# Antibody variants against a PqqD family protein

The target was a PqqD family protein from Pseudomonadota.

Target sequence: MQLSDRFAVSADVVAREVGGEMVLLDLSSGQYFGLDPVGGRIWELLAEGPRELAELCDSVEAEFEAPRDRIEADLLALAKQLKDQDLIVAA

Starting antibody Fv, numbered sequentially along each chain: VH: QVQLVQSGAEVKKPGSSVKVSCKASGGSISLSYVHWVRQAPGQGLEWMGGILPIFDLIDYNQRFKGRVTITADESTSTAYMELSSLRSEDTAVYYCARTKAGDSMFGPLQYWGQGTLVTVSS VL: DIVMTQTPLSLSVTPGQPASISCRSSQSLVASDGENRLHWYLQKPGQSPQLLIYFASNRASGVPDRFSGSGSGTDFTLKISRVEAEDVGVYYCMQSIQNPRTFGQGTKLEIK

This is the structural model for those sequences.
């Protein structure tokens, strides 16, 4: 998993924001997933269209107060989790 | 401990409608796929439809040809099933059932209500 | 619609003897992740159905280990190693691979 990797949201996933958090449902597996506010924002950006992880880091850095190296590490970890659950796909 | 408590028995005339409620205790129904299943006297189980309230995702068995309407009120943790244009063949016990909250929507019917007898007679 | 066919429809068993109920589906119940979306329920006389086995072979909480489920694809079996008086009722299989969800016709188990 590299910051230059590009992902899109899976066509099988529906999402809804509730109380500042994001709830995902994969319609193919029937499984639910929760994202905190930062993860939910990342999901919204990916839902607008395919993006490189580096581009998502830029957006998070502009919107949240955190060191870039922590943003990159956390986003790589989140992307791996989403990919492993088939919630995002290589684009 | 999750319990599903349904509304009481009803006697109805042909051509009328019935609305059965199913109140969940011990948790929200928002992340539970709530099913409606009926059983005519001496007969097997028949799935009528279900709702996943958080996404307002509603599925119906087409056998009922649009006579069934399923809704939910998340604020009261209550699901509803309304069956219209009642016929004598609709005499049955109506059950609500659900998965465990957050479990797969393809999961089993883990929790069942006590059933609601609806009798349709002239 | 997926047709679920149970055999036998009625079963009379001496206490302590084994029982076996078959469920066959008109289409495969295997999801893309390999999961068999097939469940078994028992409806005791005068009661709501209760879950016994989910995803073909997993016992629900509180279900005695004399109950077991097996099978894959279109052919599934519920076994009771030693039938007890409390096992009386009607047994149903149900598929959850697609809508409408469908049940087998039921198998009535009685003690003789």
């Amino acid at each position: 998993m590299q910051l230059s990797d590009r992902f899109a949201v899976s066509a099988d996933v529906v999402a809804r924001e509730v109380g500042g958090e994001m709830v995902l449902l994969d319609l193919s597996s029937g499984q639910y997933f929760g994202l905190d506010p930062v993860g939910g924002r990342i999901w919204e950006l990916l839902a607008e269209g395919p993006r490189e992880l580096a581009e998502l880091c830029d957006s998070v850095e502009a919107e949240f107060e955190a060191p870039r190296d922590r943003i990159e590490a956390d986003l790589l970890a989140l992307a791996k989790q989403l990919k492993d659950q088939d919630l995002i796909v290589a684009a | 401990q999750v319990q599903l408590v349904q509304s009481g028995a009803e006697v109805k005339k042909p051509g009328s409608s019935v609305k059965v409620s199913c109140k969940a205790s011990g948790g929200s129904i928002s992340l539970s796929y709530v099913h409606w299943v009926r059983q005519a006297p001496g007969q097997g189980l028949e799935w009528m439809g279900g709702i996943l309230p958080i996404f307002d995702l509603i599925d119906y068995n087409q056998r009922f040809k649009g006579r069934v309407t399923i809704t939910a009120d998340e604020s009261t943790s209550t699901a509803y099933m309304e069956l219209s244009s009642l016929r004598s063949e609709d005499t049955a016990v109506y059950y609500c059932a659900r998965t465990k909250a957050g479990d797969s929507m393809f999961g089993p019917l883990q929790y069942w209500g006590q059933g609601t007898l609806v009798t349709v007679s002239s | 619609d997926i047709v679920m066919t149970q055999t036998p429809l009625s079963l009379s068993v001496t206490p302590g003897q084994p029982a076996s109920i078959s469920c066959r589906s008109s289409q495969s119940l295997v999801a893309s992740d390999g999961e068999n979306r097939l469940h078994w329920y028992l409806q005791k006389p005068g009661q709501s159905p209760q879950l016994l086995i989910y995803f073909a072979s997993n016992r629900a909480s509180g279900v005695p280990d004399r109950f077991s489920g097996s099978g894959s694809g279109t052919d599934f079996t519920l076994k009771i190693s030693r039938v007890e008086a409390e096992d009386v009722g009607v047994y149903y299989c149900m598929q959850s691979i697609q809508n409408p969800r469908t049940f087998g016709q039921g198998t009535k188990l009685e003690i003789k």

Every structure and binding outcome here came from computation, not measurement.

(1) The first change, heavy-chain I54R, replaced a CDR-H2 isoleucine that lay against target Val18 and Val23 and hydrogen-bonded through its backbone to target Arg16. Predicted binding stayed about level, and the change was not kept. Arginine retained only the Val18 contact, but heavy-chain Phe55 picked up a backbone hydrogen bond to target Arg16, which may have compensated.

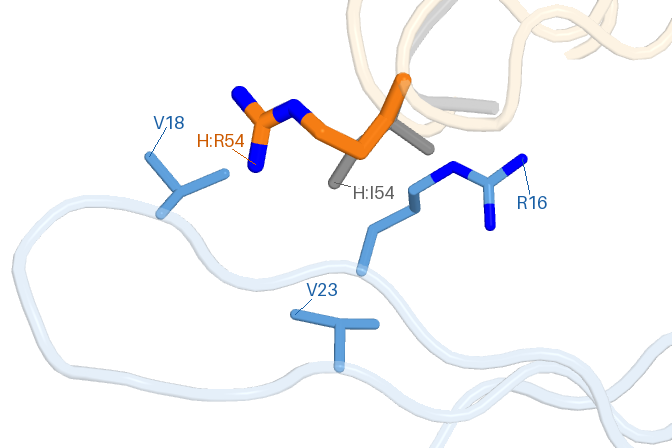
Heavy-chain I54R, with the old side chain gray, the new one orange, and target Arg16, Val18 and Val23 blue. These views use one predicted model apiece and draw its polar contacts as dashes; only those that persist from model to model count as bonds in the text.

(2) Heavy-chain M105I altered a CDR-H3 methionine that rested on target Leu25 and Gly30 and shared a backbone hydrogen bond with the latter. The mutant outperformed the start in silico and became the best design so far. Isoleucine preserved those contacts and added target Tyr32, to which heavy-chain Leu31 also formed a backbone hydrogen bond. A compact, branched side chain probably fitted this hydrophobic patch better, although hydrogen bonds to target Ser28 and Ser29 were lost.

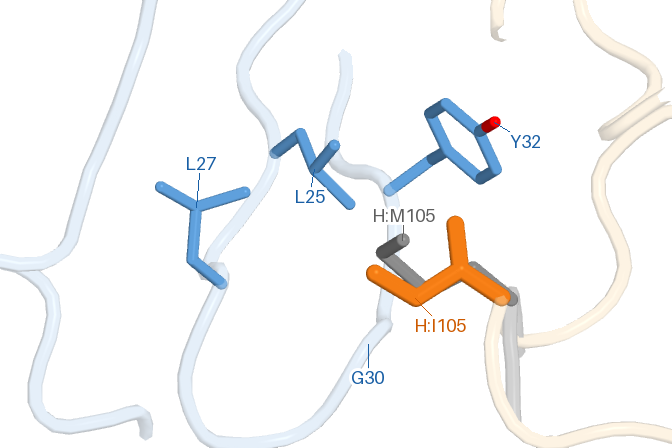
Heavy-chain M105I with target Leu25, Leu27, Gly30 and Tyr32.

(3) Heavy-chain I54D put an acid in place of the isoleucine touching target Val18 and Val23. A large predicted gain followed, and the change was carried forward. Aspartate only grazed target Arg16 and Val18, while heavy-chain Leu31 settled against that valine and heavy-chain Phe55 gained a backbone hydrogen bond to the arginine. That bond had also appeared in mutant 1 without benefit, so attraction between opposite charges seemed a likelier explanation.

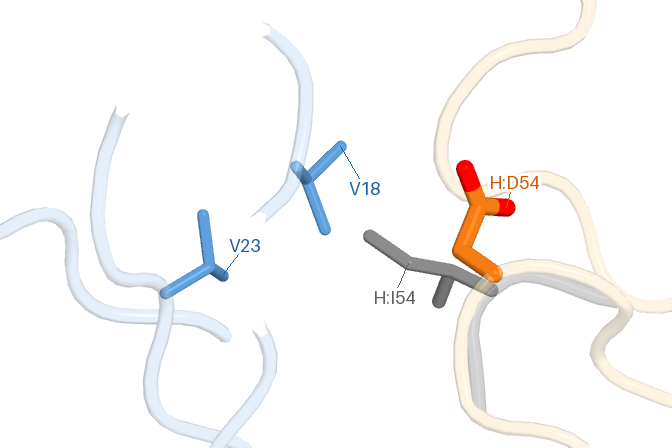
Heavy-chain I54D with target Val18 and Val23.

(4) Light-chain D33N neutralized a CDR-L1 aspartate that had no lasting contact with the target. The change was predicted to be harmless but offered no advantage and was set aside. Asparagine also stayed clear of the target, suggesting that this charge mattered little.

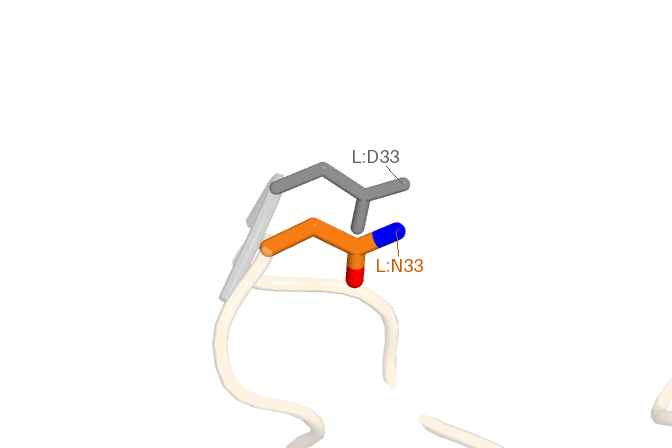
Light-chain D33N, with no target residue close enough to draw.

(5) Heavy-chain S30I and F55Y came together. Ser30 skimmed target Val18, whereas Phe55 nestled among target Val14, Ala15, Arg16, Val23, Leu25 and Tyr32. The pair was predicted to weaken binding and was dropped. Ile30 remained peripheral, and Tyr55 exchanged packing against target Val23 for a hydrogen bond to its backbone. A hydroxyl may have been costly to bury in this largely nonpolar site, though neither change was tested alone.

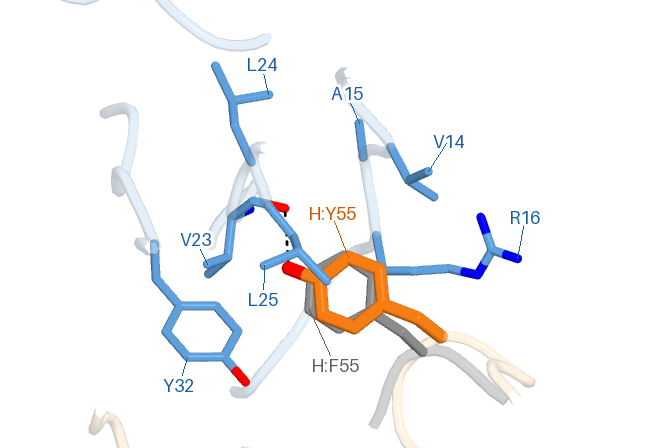
Heavy-chain F55Y with target Val14, Ala15, Arg16, Val23, Leu24, Leu25 and Tyr32.

(6) Heavy-chain D103I replaced a CDR-H3 aspartate that brushed target Tyr32. The mutant underperformed the best design so far in silico. Isoleucine made no closer contact, and heavy-chain Ser104 and light-chain Arg37 lost their hydrogen bonds to target Ser29 and Ser28, respectively. Branching close to the backbone may have disturbed the shape of CDR-H3.

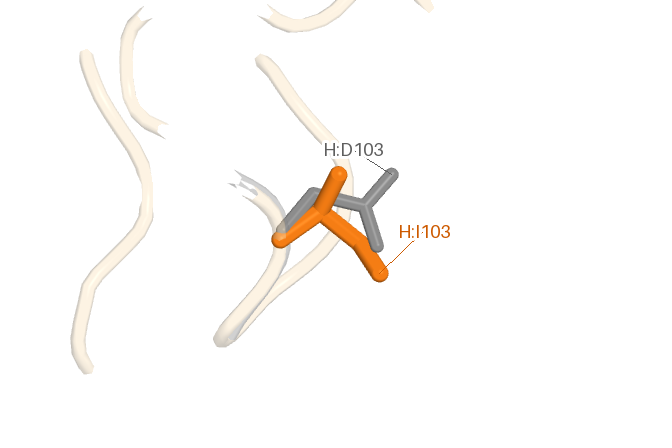
Heavy-chain D103I, with no target residue close enough to draw.

(7) Heavy-chain S104Q lengthened a residue that touched target Gly30 and hydrogen-bonded to the backbone of target Ser29 and Gly30. There was no clear predicted gain or loss, so serine stayed. Glutamine gave up those bonds and lay along target Gly30 and Gln31, while heavy-chain Ile105 regained target Leu25. The added packing perhaps balanced the lost polar contacts.

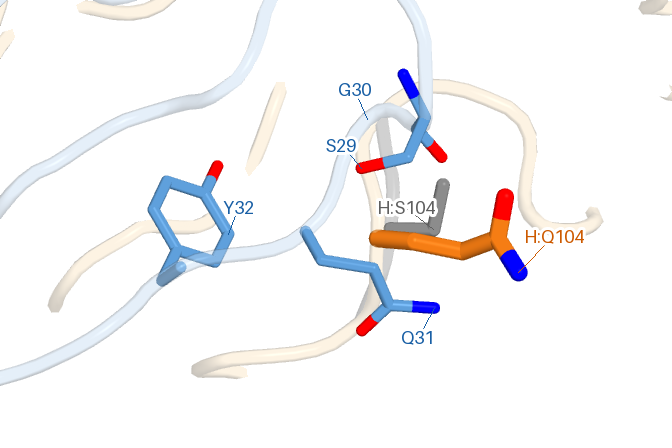
Heavy-chain S104Q with target Ser29, Gly30, Gln31 and Tyr32.

(8) Heavy-chain S30I, at the edge of target Val18, was paired with light-chain R37Q, which removed an arginine hydrogen-bonded to the backbone of target Ser28. The mutant performed much like the best design so far in silico and was not adopted. Ile30 still only skimmed the target, and Gln37 lost hold of it. The arginine's bond thus appeared dispensable, and F55Y became the likelier cause of the loss in mutant 5.

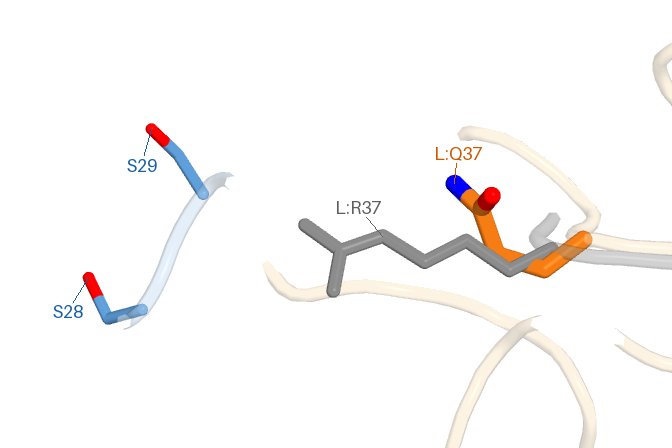
Light-chain R37Q with target Ser28 and Ser29.

(9) Heavy-chain S30G and F106G removed the serine side chain near target Val18 and the ring covering target Ser29 and Gly30. Together they were predicted to impair binding severely. Gly30 of the heavy chain made no stable contact, and its Gly106 scarcely reached the target. Losing a broad ring against the target loop was the most plausible cause, although either glycine could also have loosened its own loop.

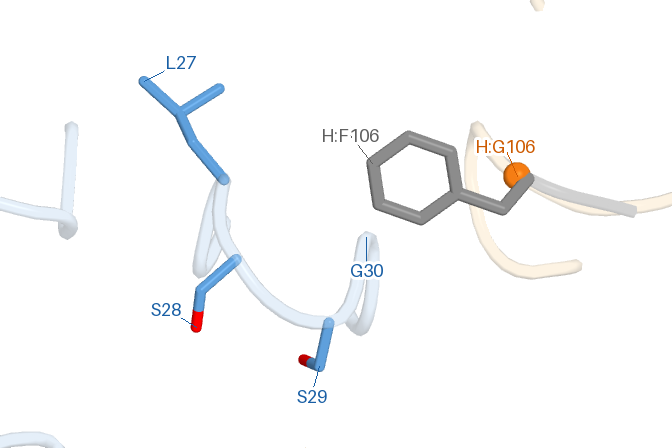
Heavy-chain F106G with target Leu27, Ser28, Ser29 and Gly30.

(10) Heavy-chain D103E extended the acid that lightly touched target Tyr32. Predicted binding was essentially unchanged, and aspartate was retained. Glutamate made only glancing contact with target Gly30 and Tyr32, as might be expected of a position at the rim with room to spare.

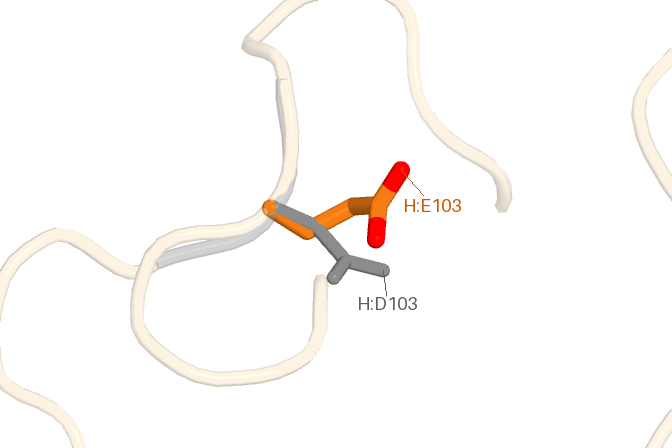
Heavy-chain D103E, with no target residue close enough to draw.

(11) Heavy-chain S32N enlarged a CDR-H1 serine that had no persistent target contact. The result was a predicted loss. Asparagine just reached target Tyr32, and the contacts did not explain the outcome.

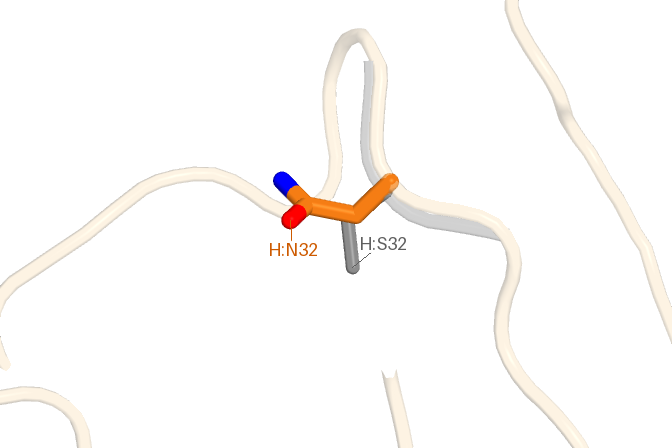
Heavy-chain S32N, with no target residue close enough to draw.

(12) Heavy-chain D103M exchanged the aspartate bordering target Tyr32 for a flexible, nonpolar residue. It was predicted to be neither helpful nor harmful and was not kept. Methionine touched Tyr32 just as faintly. Charge therefore seemed unnecessary here, and the trouble with isoleucine more probably lay in its shape.

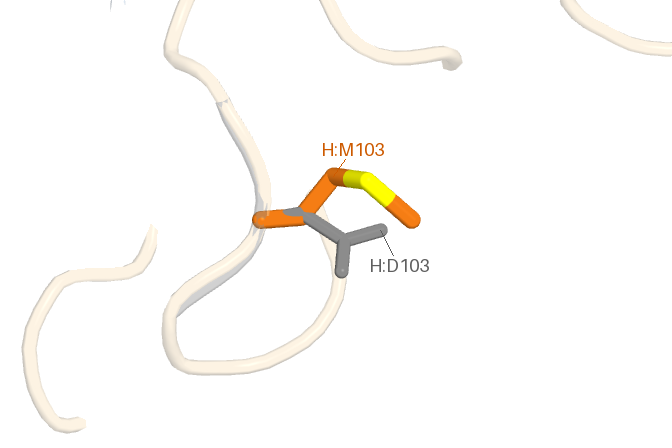
Heavy-chain D103M, with no target residue close enough to draw.

(13) Heavy-chain G102W and D103L altered neighbors that both grazed target Tyr32. This combination was predicted to be harmful. Trp102 lay against target Val23 and Tyr32, Leu103 stayed marginal, and light-chain Arg37 lost its bond to target Ser28. The extra packing may have come at the expense of a favorable loop conformation, but the effects of the two changes could not be separated.

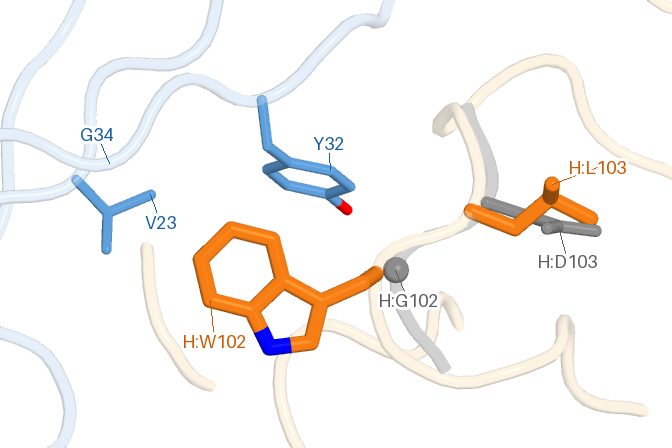
Heavy-chain G102W and D103L with target Val23, Tyr32 and Gly34.

(14) Heavy-chain Y33V and light-chain D33N replaced residues that did not consistently touch the target. The pair was predicted to strengthen binding, and both changes entered the best design so far. Val33 lightly met target Tyr32, and Asn33 lightly met target Ser29. Heavy-chain Ile105 now rested on both target Leu25 and Tyr32, while heavy-chain Ser104 lost its bond to target Gly30. Since D33N alone had been neutral, the smaller valine probably helped nearby residues settle, by itself or together with the asparagine.

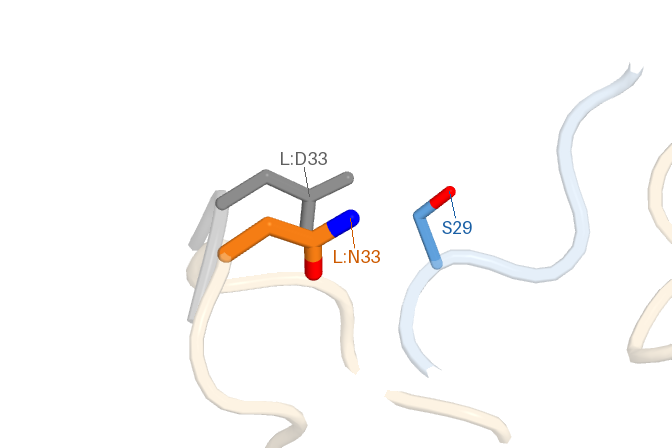
Light-chain D33N with target Ser29.

(15) Heavy-chain G102I added a branched side chain to the glycine skirting target Tyr32. In silico, the mutant underperformed. Isoleucine gained no firmer contact, while heavy-chain Asp54 came away from target Val18 and heavy-chain Ile105 from target Tyr32. Together with mutant 13, this suggested that the loop needed the small size or backbone freedom of glycine.

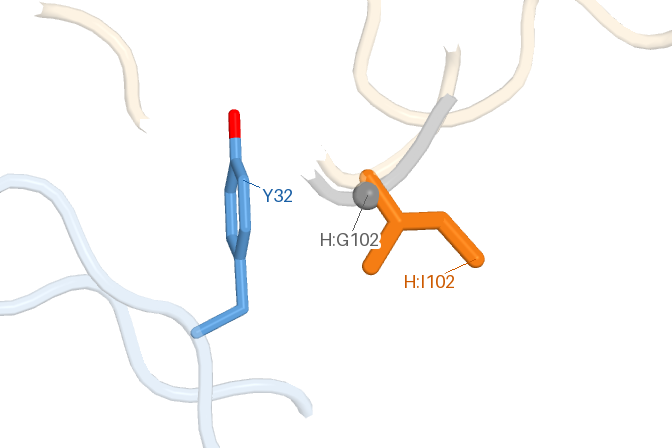
Heavy-chain G102I with target Tyr32.

(16) Heavy-chain L52W replaced a CDR-H2 leucine seated against target Tyr32. The predicted loss was large. Despite its greater surface, tryptophan hardly touched the tyrosine, probably because its rigid rings could not fit where leucine had.

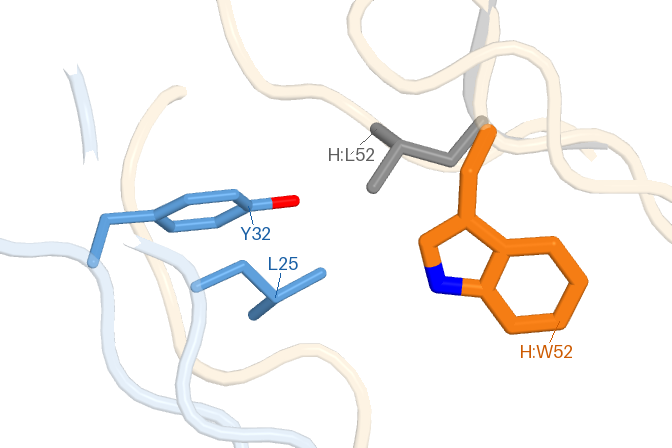
Heavy-chain L52W with target Leu25 and Tyr32.

(17) Light-chain R37N shortened the residue hydrogen-bonded to the backbone of target Ser28. The change made little predicted difference, and arginine remained. Asparagine fell short of the target, heavy-chain Ser104 regained its bond to target Gly30, and heavy-chain Phe106 traded target Leu27 for Ser28. As in mutant 8, the interface seemed able to do without the arginine.

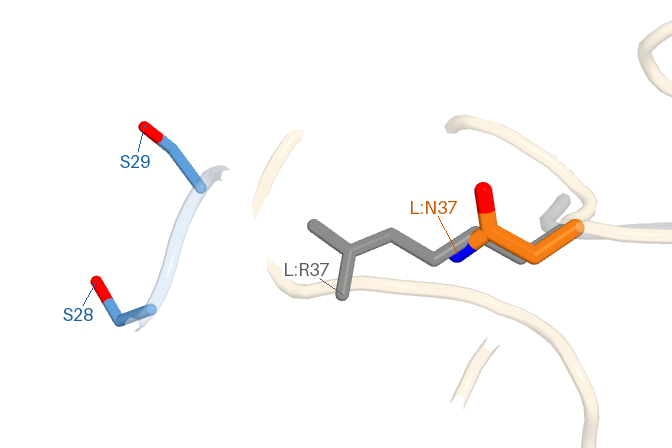
Light-chain R37N with target Ser28 and Ser29.

The best design overall was mutant 14, carrying heavy-chain Y33V, I54D and M105I and light-chain D33N. It was predicted to bind far better than the start, and its interface was modelled with confidence.

Final sequence: VH: QVQLVQSGAEVKKPGSSVKVSCKASGGSISLSVVHWVRQAPGQGLEWMGGILPDFDLIDYNQRFKGRVTITADESTSTAYMELSSLRSEDTAVYYCARTKAGDSIFGPLQYWGQGTLVTVSS VL: DIVMTQTPLSLSVTPGQPASISCRSSQSLVASNGENRLHWYLQKPGQSPQLLIYFASNRASGVPDRFSGSGSGTDFTLKISRVEAEDVGVYYCMQSIQNPRTFGQGTKLEIK

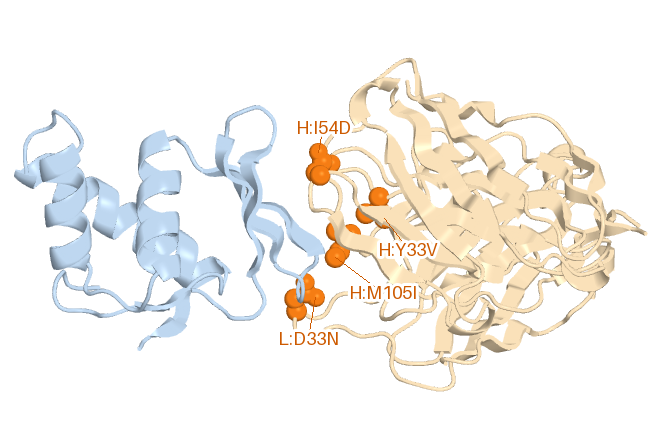
The final complex, with the target pale blue, the binder pale orange and side chains that differ from the start as orange spheres.

The predictions favored a closely fitted hydrophobic heavy-chain surface against the target strands bearing Val18, Val23, Leu25 and Tyr32. Heavy-chain Phe55 supplied a nonpolar ring, supported by aliphatic Leu31, Leu52 and Ile105, while Phe106 covered the target loop around Ser29. Backbone hydrogen bonds joined heavy-chain Phe55 to target Arg16 and heavy-chain Ile105 to target Gly30. An acid was preferred at heavy-chain position 54, near target Arg16, and valine at heavy-chain position 33, at least alongside light-chain Asn33.

Light-chain position 37 and heavy-chain position 104 tolerated the polar replacements tried, and heavy-chain position 103 accepted glutamate or methionine but not isoleucine. Elsewhere in the heavy chain, the predictions disfavored added bulk at positions 32, 52 and 102 and, on the evidence of paired changes, a hydroxyl on Phe55 or removal of the Phe106 ring.